How does a binder hold on to a helical surface where charged side chains sit right beside greasy ones? It has to cover the hydrocarbon without stranding the charges. That was the problem posed by this target, a FlgN family protein from Thermincola, or possibly one domain of it.

The target sequence: MLKLAEELIAILQEQLDLYTQLLNLARAKRPVLVKGKIEELDGITKQEEAIIFQVGRLEGQRNRIHQALANHFALSPANLTATELEKRLDADAAARLRCVFDKMVNIFAELEKENKTNTELIEHSLEYVNFYLNILSNTDTSPSYNDNDKDRKNEAPARIFDQKI

The starting nanobody: QVQLQESGGGLVQAGGSLRLSCAASGRTFLIRAMGWFRQAPGKEREFVAAITWLAGFTNYADSVKGRFTISRDNAKNTVYLQMNSLKPEDTAVYYCAAKVLNRPLLEFSYWGQGTQVTVSS

Modelled complex:
Amino acid sequence: MLKLAEELIAILQEQLDLYTQLLNLARAKRPVLVKGKIEELDGITKQEEAIIFQVGRLEGQRNRIHQALANHFALSPANLTATELEKRLDADAAARLRCVFDKMVNIFAELEKENKTNTELIEHSLEYVNFYLNILSNTDTSPSYNDNDKDRKNEAPARIFDQKI
Amino acid sequence: QVQLQESGGGLVQAGGSLRLSCAASGRTFLIRAMGWFRQAPGKEREFVAAITWLAGFTNYADSVKGRFTISRDNAKNTVYLQMNSLKPEDTAVYYCAAKVLNRPLLEFSYWGQGTQVTVSS
């Protein structure tokens, strides 16, 4: 009984550590997005995906322990909420579980906030690139003179559209 | 924000193969992982497979390891599930799902409508 609860707390702590790493990456992403450092952004995104993979593996382990606890308490897995589990554990285990859940709630709120801001920056950057490319598409119809030696700033590569996340 | 559309389901004999596709549209730059879940009548939805979008790490349920392969084509914003050596117990509605950047817990938060796979004896 206590052994299953200890295993759950240990897995949740591992997940908390991984979510903390995701938060650190989300914060590191902000100046990269502001400065438009695309290769550096790509590297951070790959690190995010490695952590997402590790979280997925731990989710499988947590689900198995959750089902074992539900069976132990004669509940369906859907009815064994964090609150119901806390009611059924000794005071020390319940307090430790609540502490981990509270930390997770805080990390999730911070992560959501950082990711929302980063998403807006990415969208703004994509809109700017699309605007710039539309200007380039229209230069062939201009009636004004064109001094090709002086218009080099307009040759931005279109490979940004080919990049997939 | 992200829309997912499955295709490729159908009726197949035991031992046969099918390939499912899931095309993503909308704000696809948010996608970090895509996966497949399935739900048989009267049962809870279960995880089948997932792949991370850029790096390509894969994870499989034990029940499908060695028989199913998940892959992606980033240029088409599409993920595939190649299902080989199909068994009657693989009969289910198969759902495509995505994990996205701006959702807490990085849970699967966008889902397709599902495609039926039926494996006859």

Every structure and binding effect described here was computed, and none was measured. Residues are numbered sequentially along each chain, with no antibody scheme.

At the start, the binder's CDR1 lay against the target's Thr119 and Glu123, with Arg32 reaching across to Glu48. CDR2 gathered around the target's Glu49, and CDR3 reached its Leu22 and Phe108. Each mutant was compared with the parent, meaning the best design up to that point.

I31A+L106F was predicted to weaken binding. Binder position 31 had no lasting contact either way. At 106, phenylalanine traded leucine's contact with the target's Leu22 for Tyr19, Glu59 and Phe108, while the binder's Trp53 lost its backbone hydrogen bond to Glu49. The cost could not be assigned to either mutation alone.

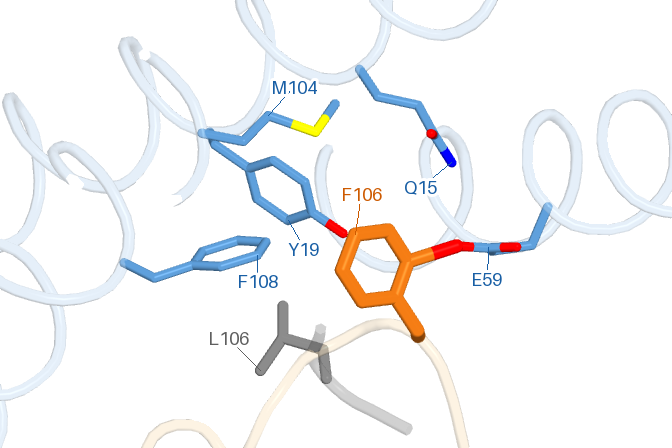
L106F near the target's Tyr19, Glu59 and Phe108, with the old binder laid onto the new pose, the old side chain gray, the new one orange and target residues blue. Throughout, dashed lines are the polar contacts of just the one model drawn; only those that persist from model to model count as bonds in the text.

T28S+L54I left predicted binding about the same. The binder's Thr28 had only grazed the target, and Ile54 kept leucine's contacts with the target's Lys46 and Glu49, though not Thr45. These conservative swaps apparently gave up little, and the parent stayed.

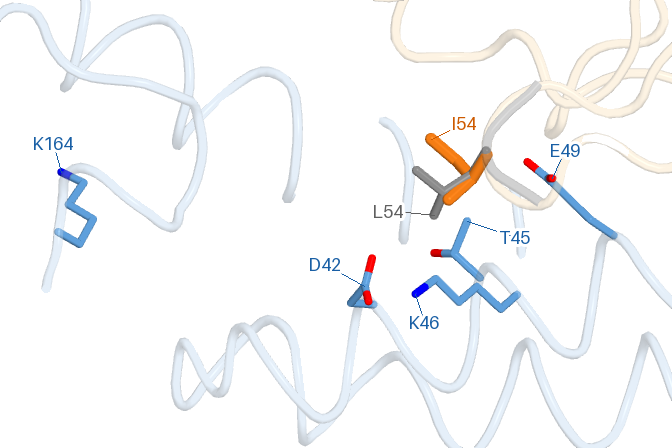
L54I beside the target's Thr45, Lys46 and Glu49.

With R32Q, binding was predicted to weaken sharply, and the binder could no longer be placed reliably. Its Arg32 had sat near the target's like-charged Lys29, but it also formed a salt bridge with Glu48 and lay against Thr45, Glu49 and Ile52. This parent's pose probably depended on that long, charged side chain.

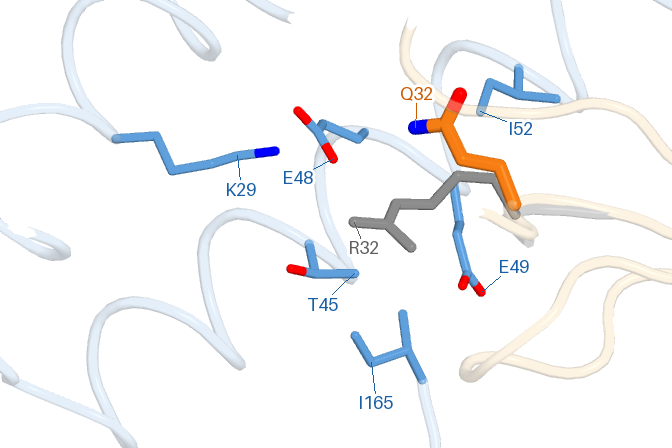
R32Q laid onto the earlier pose, near the target's Lys29, Glu48 and Ile52.

K99A was predicted to weaken binding. Alanine lost the lysine's salt bridge to the target's Glu59 and touched nothing steadily in return. The binder's Arg32 also let go of the target's Glu48 and Ile52, and extra CDR2 contacts with Glu49 seemingly could not compensate.

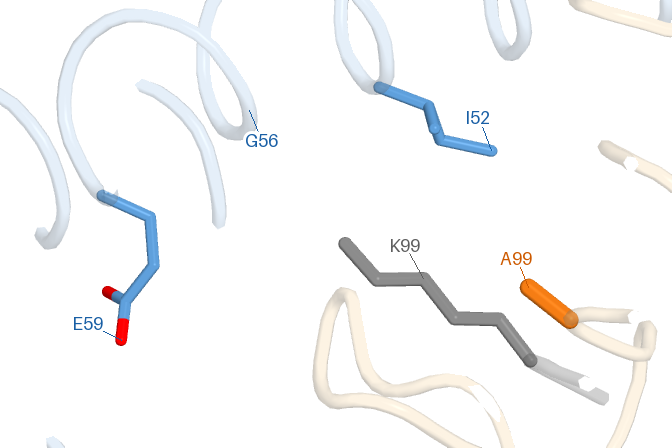
K99A near the target's Ile52, Gly56 and Glu59.

R27G was predicted to weaken binding greatly, leaving no trustworthy model of the complex. Glycine removed the salt bridge to the target's Glu123 and may also have loosened CDR1, since it gives a backbone extra freedom.

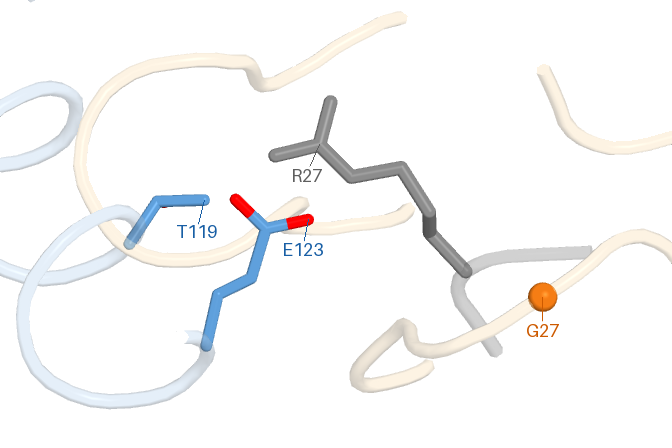
R27G laid onto the earlier pose, by the target's Thr119 and Glu123.

For T52H, the prediction was much weaker binding, with the docking uncertain. The binder's small Thr52 had rested against the target's Glu49, and an imidazole ring may simply have been too large there.

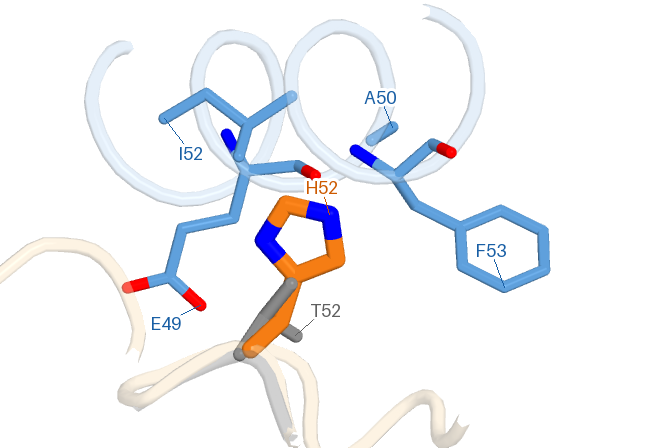
T52H laid onto the earlier pose, among the target's Glu49, Ala50 and Phe53.

L54Q+L106F made little difference to predicted binding. The binder's Gln54 kept the backbone hydrogen bond to the target's Glu49. Its Phe106 left Leu22 for the target's Tyr19 and Phe108, adding a backbone hydrogen bond to Tyr19. So a ring at 106 could be tolerated, at least in this pairing. The starting design remained the parent.

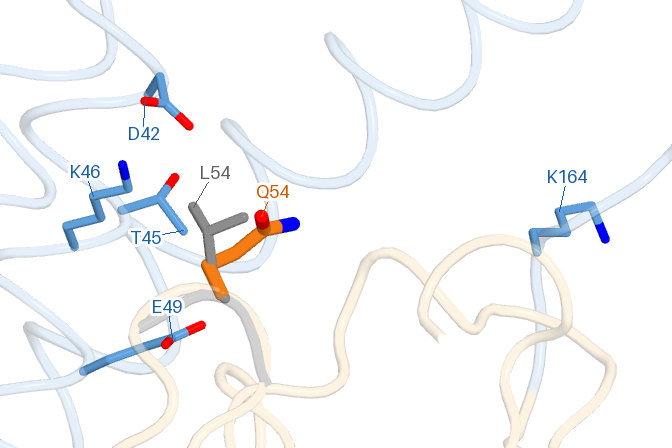
L54Q near the target's Thr45, Lys46 and Glu49.

L54R+L105Y was predicted to strengthen binding, and it became the parent. The pose shifted. The binder's Arg54 kept leucine's contacts and added a salt bridge to the target's Asp42, as suits a long chain with a charged tip. Its Tyr105 stayed on the target's Phe108 and gained a backbone hydrogen bond to Tyr19. Either mutation, or both, could have helped.

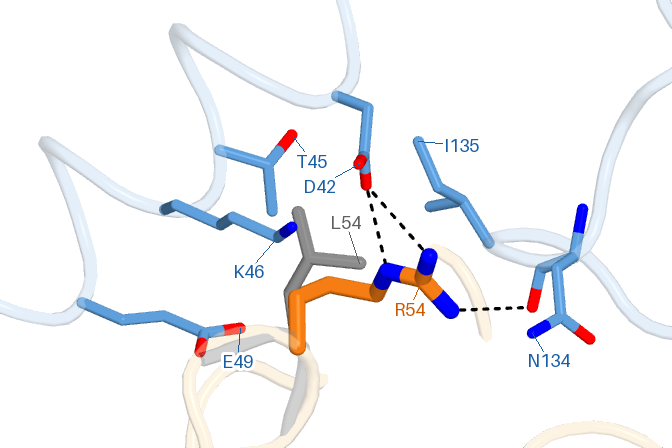
L54R near the target's Asp42, Thr45 and Glu49, with the old binder laid onto the new pose.

Predicted binding hardly changed with L30T. The binder's Leu30 had rested on the target's Thr119, which threonine only brushed in a shifted pose. Close contact there seemed dispensable, but the mutation was not kept.

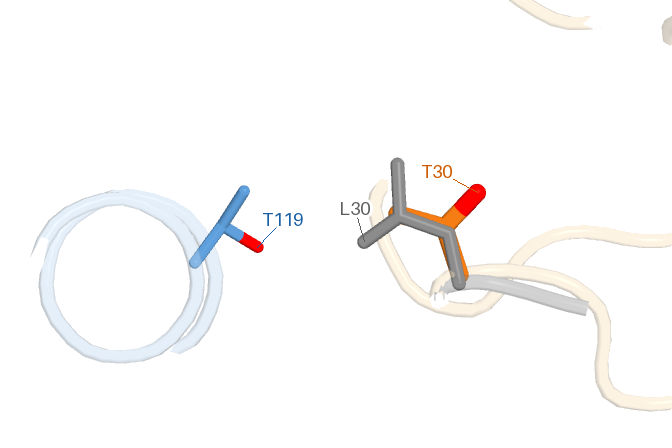
L30T beside the target's Thr119.

F29D+R54E was predicted to weaken binding drastically, and no dependable pose emerged. The binder's Phe29 had covered the target's Thr119, Ile122 and Glu123, while its Arg54 had paired with Asp42. Both mutations put a negative charge where acids had been neighbours, so repulsion was plausible at either site, as was the cost of losing the ring.

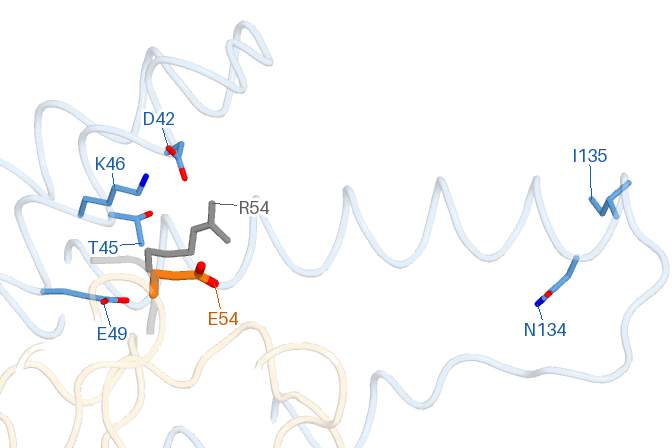
R54E near the target's Asp42, Lys46 and Glu49.

F29Y was predicted to strengthen binding and was carried forward. Tyrosine made a hydrogen bond to the target's Glu123, and as the pose shifted, the ring left Thr119 and Ile122 for Val129 and Leu133. The binder's Thr52 also gained a hydrogen bond to the target's Glu49. A ring with a hydroxyl likely suited a patch that mixed an acid with hydrocarbon.

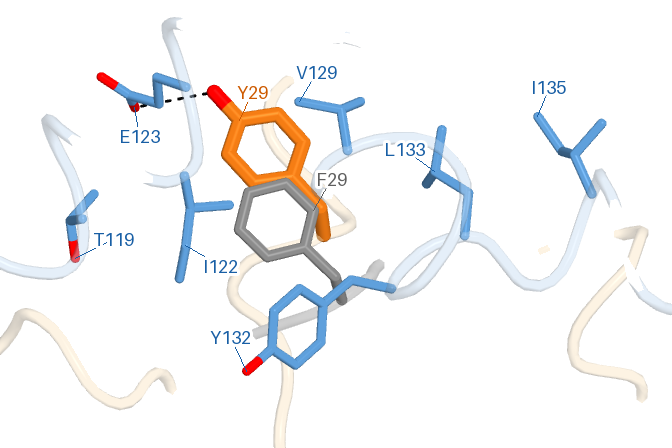
F29Y among the target's Glu123, Val129 and Leu133.

R32Q+Y105P was predicted to strengthen binding, giving the next parent. Why was glutamine now acceptable? In this parent, the binder's Arg32 no longer paired with the target's Glu48, yet still sat near Lys29, so its charge may have become a liability. Gln32 removed that charge and kept contact with the target's Ile52, though not Tyr132. Meanwhile the binder's Pro105 touched the target's Leu111 as well as Phe108, and the pose moved again. The credit could not be divided, but the same mutation had clearly met a different setting.

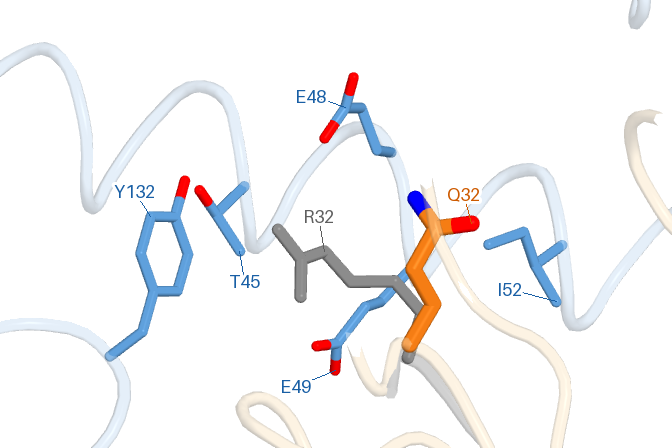
R32Q near the target's Glu48, Ile52 and Tyr132.

With R54G, binding was predicted to weaken. The backbone hydrogen bond to the target's Glu49 survived, but the salt bridge to Asp42 went, along with contacts to Thr45 and Phe131 and a hydrogen bond to the Phe131 backbone. The binder shifted, and its Tyr29 slid off the target's Val129 and Leu133. Arginine appeared to help hold the whole arrangement in place.

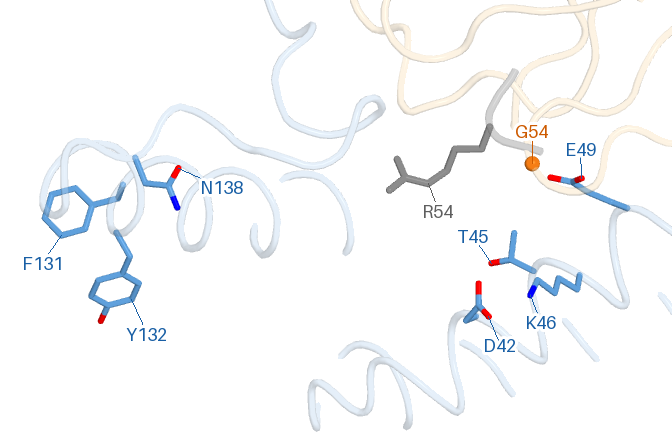
R54G near the target's Asp42, Glu49 and Phe131.

R54F+F57W was predicted to weaken binding. The binder's Phe54 lay against the target's Thr45 and Glu49 but lost the links to Asp42 and Phe131. Its Trp57 retained the target's Phe53 while losing Glu49 and Ala50, and Tyr29 slid as before. Aromatic bulk did not seem to replace arginine's polar contacts, although the tryptophan may have shared the blame.

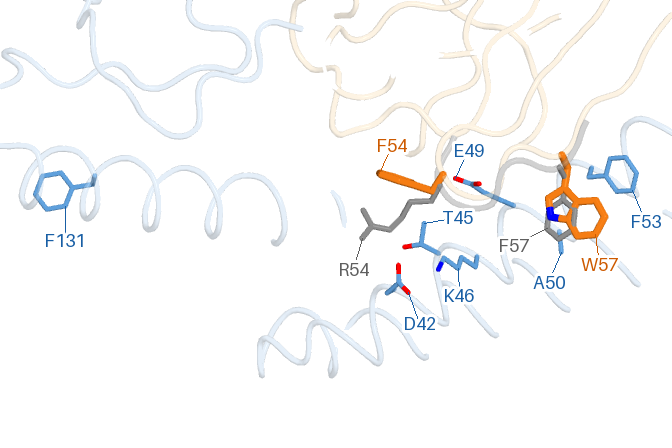
R54F+F57W near the target's Asp42, Glu49, Phe53 and Phe131.

A steep drop in binding was predicted for L30S+A55Y. The binder's Ser30 lost the target's Thr119, while its Tyr55 gained contact with Thr45 and a hydrogen bond to Asp42. The pose shifted, pulling the binder's Tyr29 off Val129 and Leu133 and breaking the backbone bond from its Trp53 to Glu49. Since threonine had been tolerated at 30, the bulk at 55 was suspect, though never tested alone.

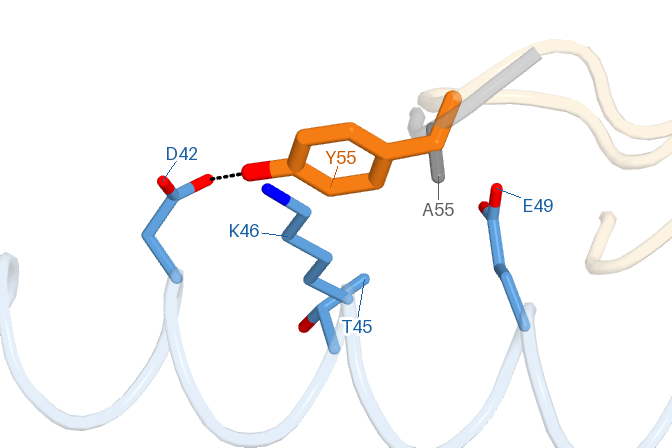
A55Y beside the target's Asp42, Lys46 and Glu49.

L30Y was predicted to weaken binding markedly. Tyrosine kept the target's Thr119 and gained a hydrogen bond to Glu123. But the binder moved: its Tyr29 lost its own bond to Glu123 and its contact with Val129, and its Arg54 parted from Asp42. The new ring may have competed with its neighbour for the same acid.

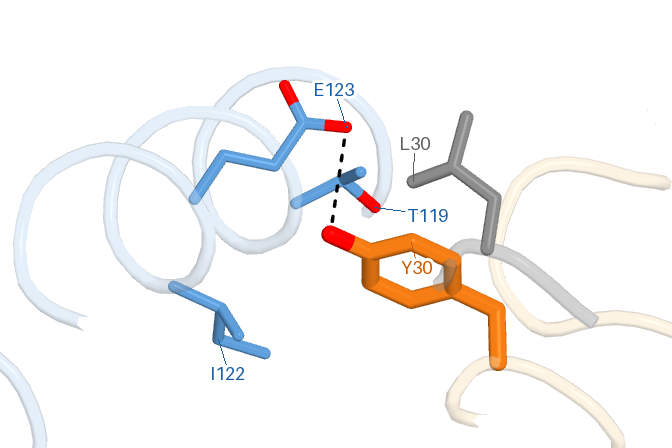
L30Y near the target's Thr119, Ile122 and Glu123.

Much weaker binding was the prediction for L30H. Histidine also hydrogen-bonded to the target's Glu123, and in the shifted pose the binder's Tyr29 left Val129 and Leu133, while its Thr52 lost the hydrogen bond to Glu49. With either ring at 30, a local gain seemed to cost better contacts elsewhere.

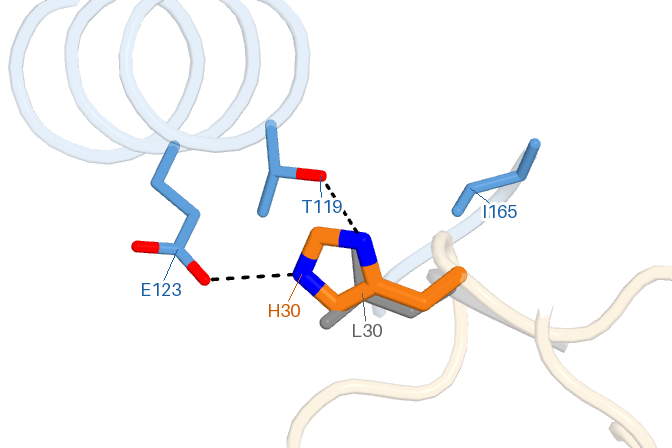
L30H near the target's Thr119 and Glu123.

K99M was predicted to strengthen binding and was kept. By now the binder's Lys99 had no salt bridge and merely skimmed the target's Ile52. Methionine settled against Ile52 and Phe161, and as the pose adjusted, the binder's Arg54 reached the target's Tyr132 and its Pro105 reached Glu112. A long, uncharged side chain probably fitted these greasy surroundings better than an unpaired charge.

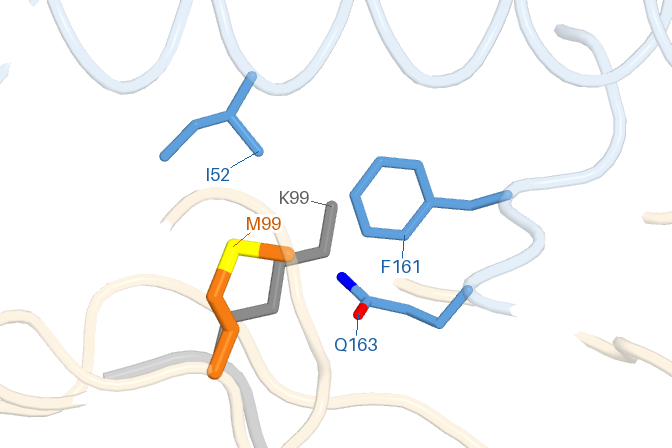
K99M beside the target's Ile52 and Phe161.

That mutant was the best overall. It carried F29Y+R32Q+L54R+K99M+L105P relative to the start and was predicted to bind far more strongly, through a confidently modelled interface.

The final sequence: QVQLQESGGGLVQAGGSLRLSCAASGRTYLIQAMGWFRQAPGKEREFVAAITWRAGFTNYADSVKGRFTISRDNAKNTVYLQMNSLKPEDTAVYYCAAMVLNRPPLEFSYWGQGTQVTVSS

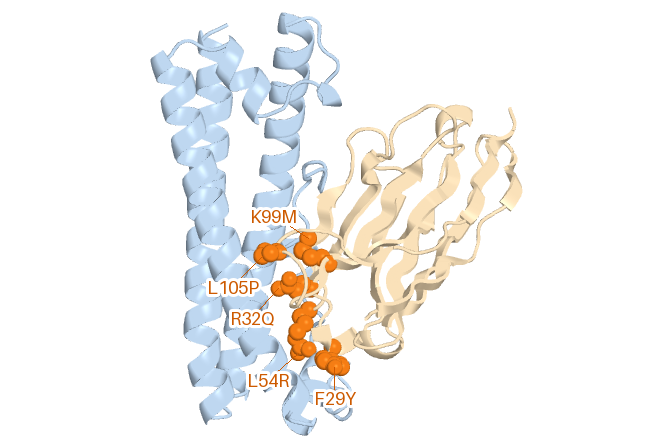
The whole final complex, with the target pale blue, the binder pale orange and side chains that differ from the start as orange spheres.

So what did this target want? In CDR1, the predictions favored arginine at 27 and tyrosine at 29, both engaging the target's Glu123, with the ring on Val129 and Leu133. In CDR2, they favored arginine at 54 reaching the target's Asp42 and Phe131, a small threonine at 52, and the backbone of residues 53 to 55 hydrogen-bonded to Glu49, with the binder's Phe57 on the target's Phe53. In CDR3, the favored design was nonpolar: Met99 on the target's Ile52 and Phe161, Pro105 on its Phe108 and Leu111, and Leu106 on its Tyr19 and Leu22.

The predictions argued against rings at binder positions 30 and 52 and glycine at 27 or 54. On the evidence of double mutants only, they also disfavored acids at 29 and 54 and bulk at 55. Finally, they suggested keeping the positive charges at 32 and 99 while these had salt-bridge partners, and choosing neutral side chains once the pose had left them unpaired.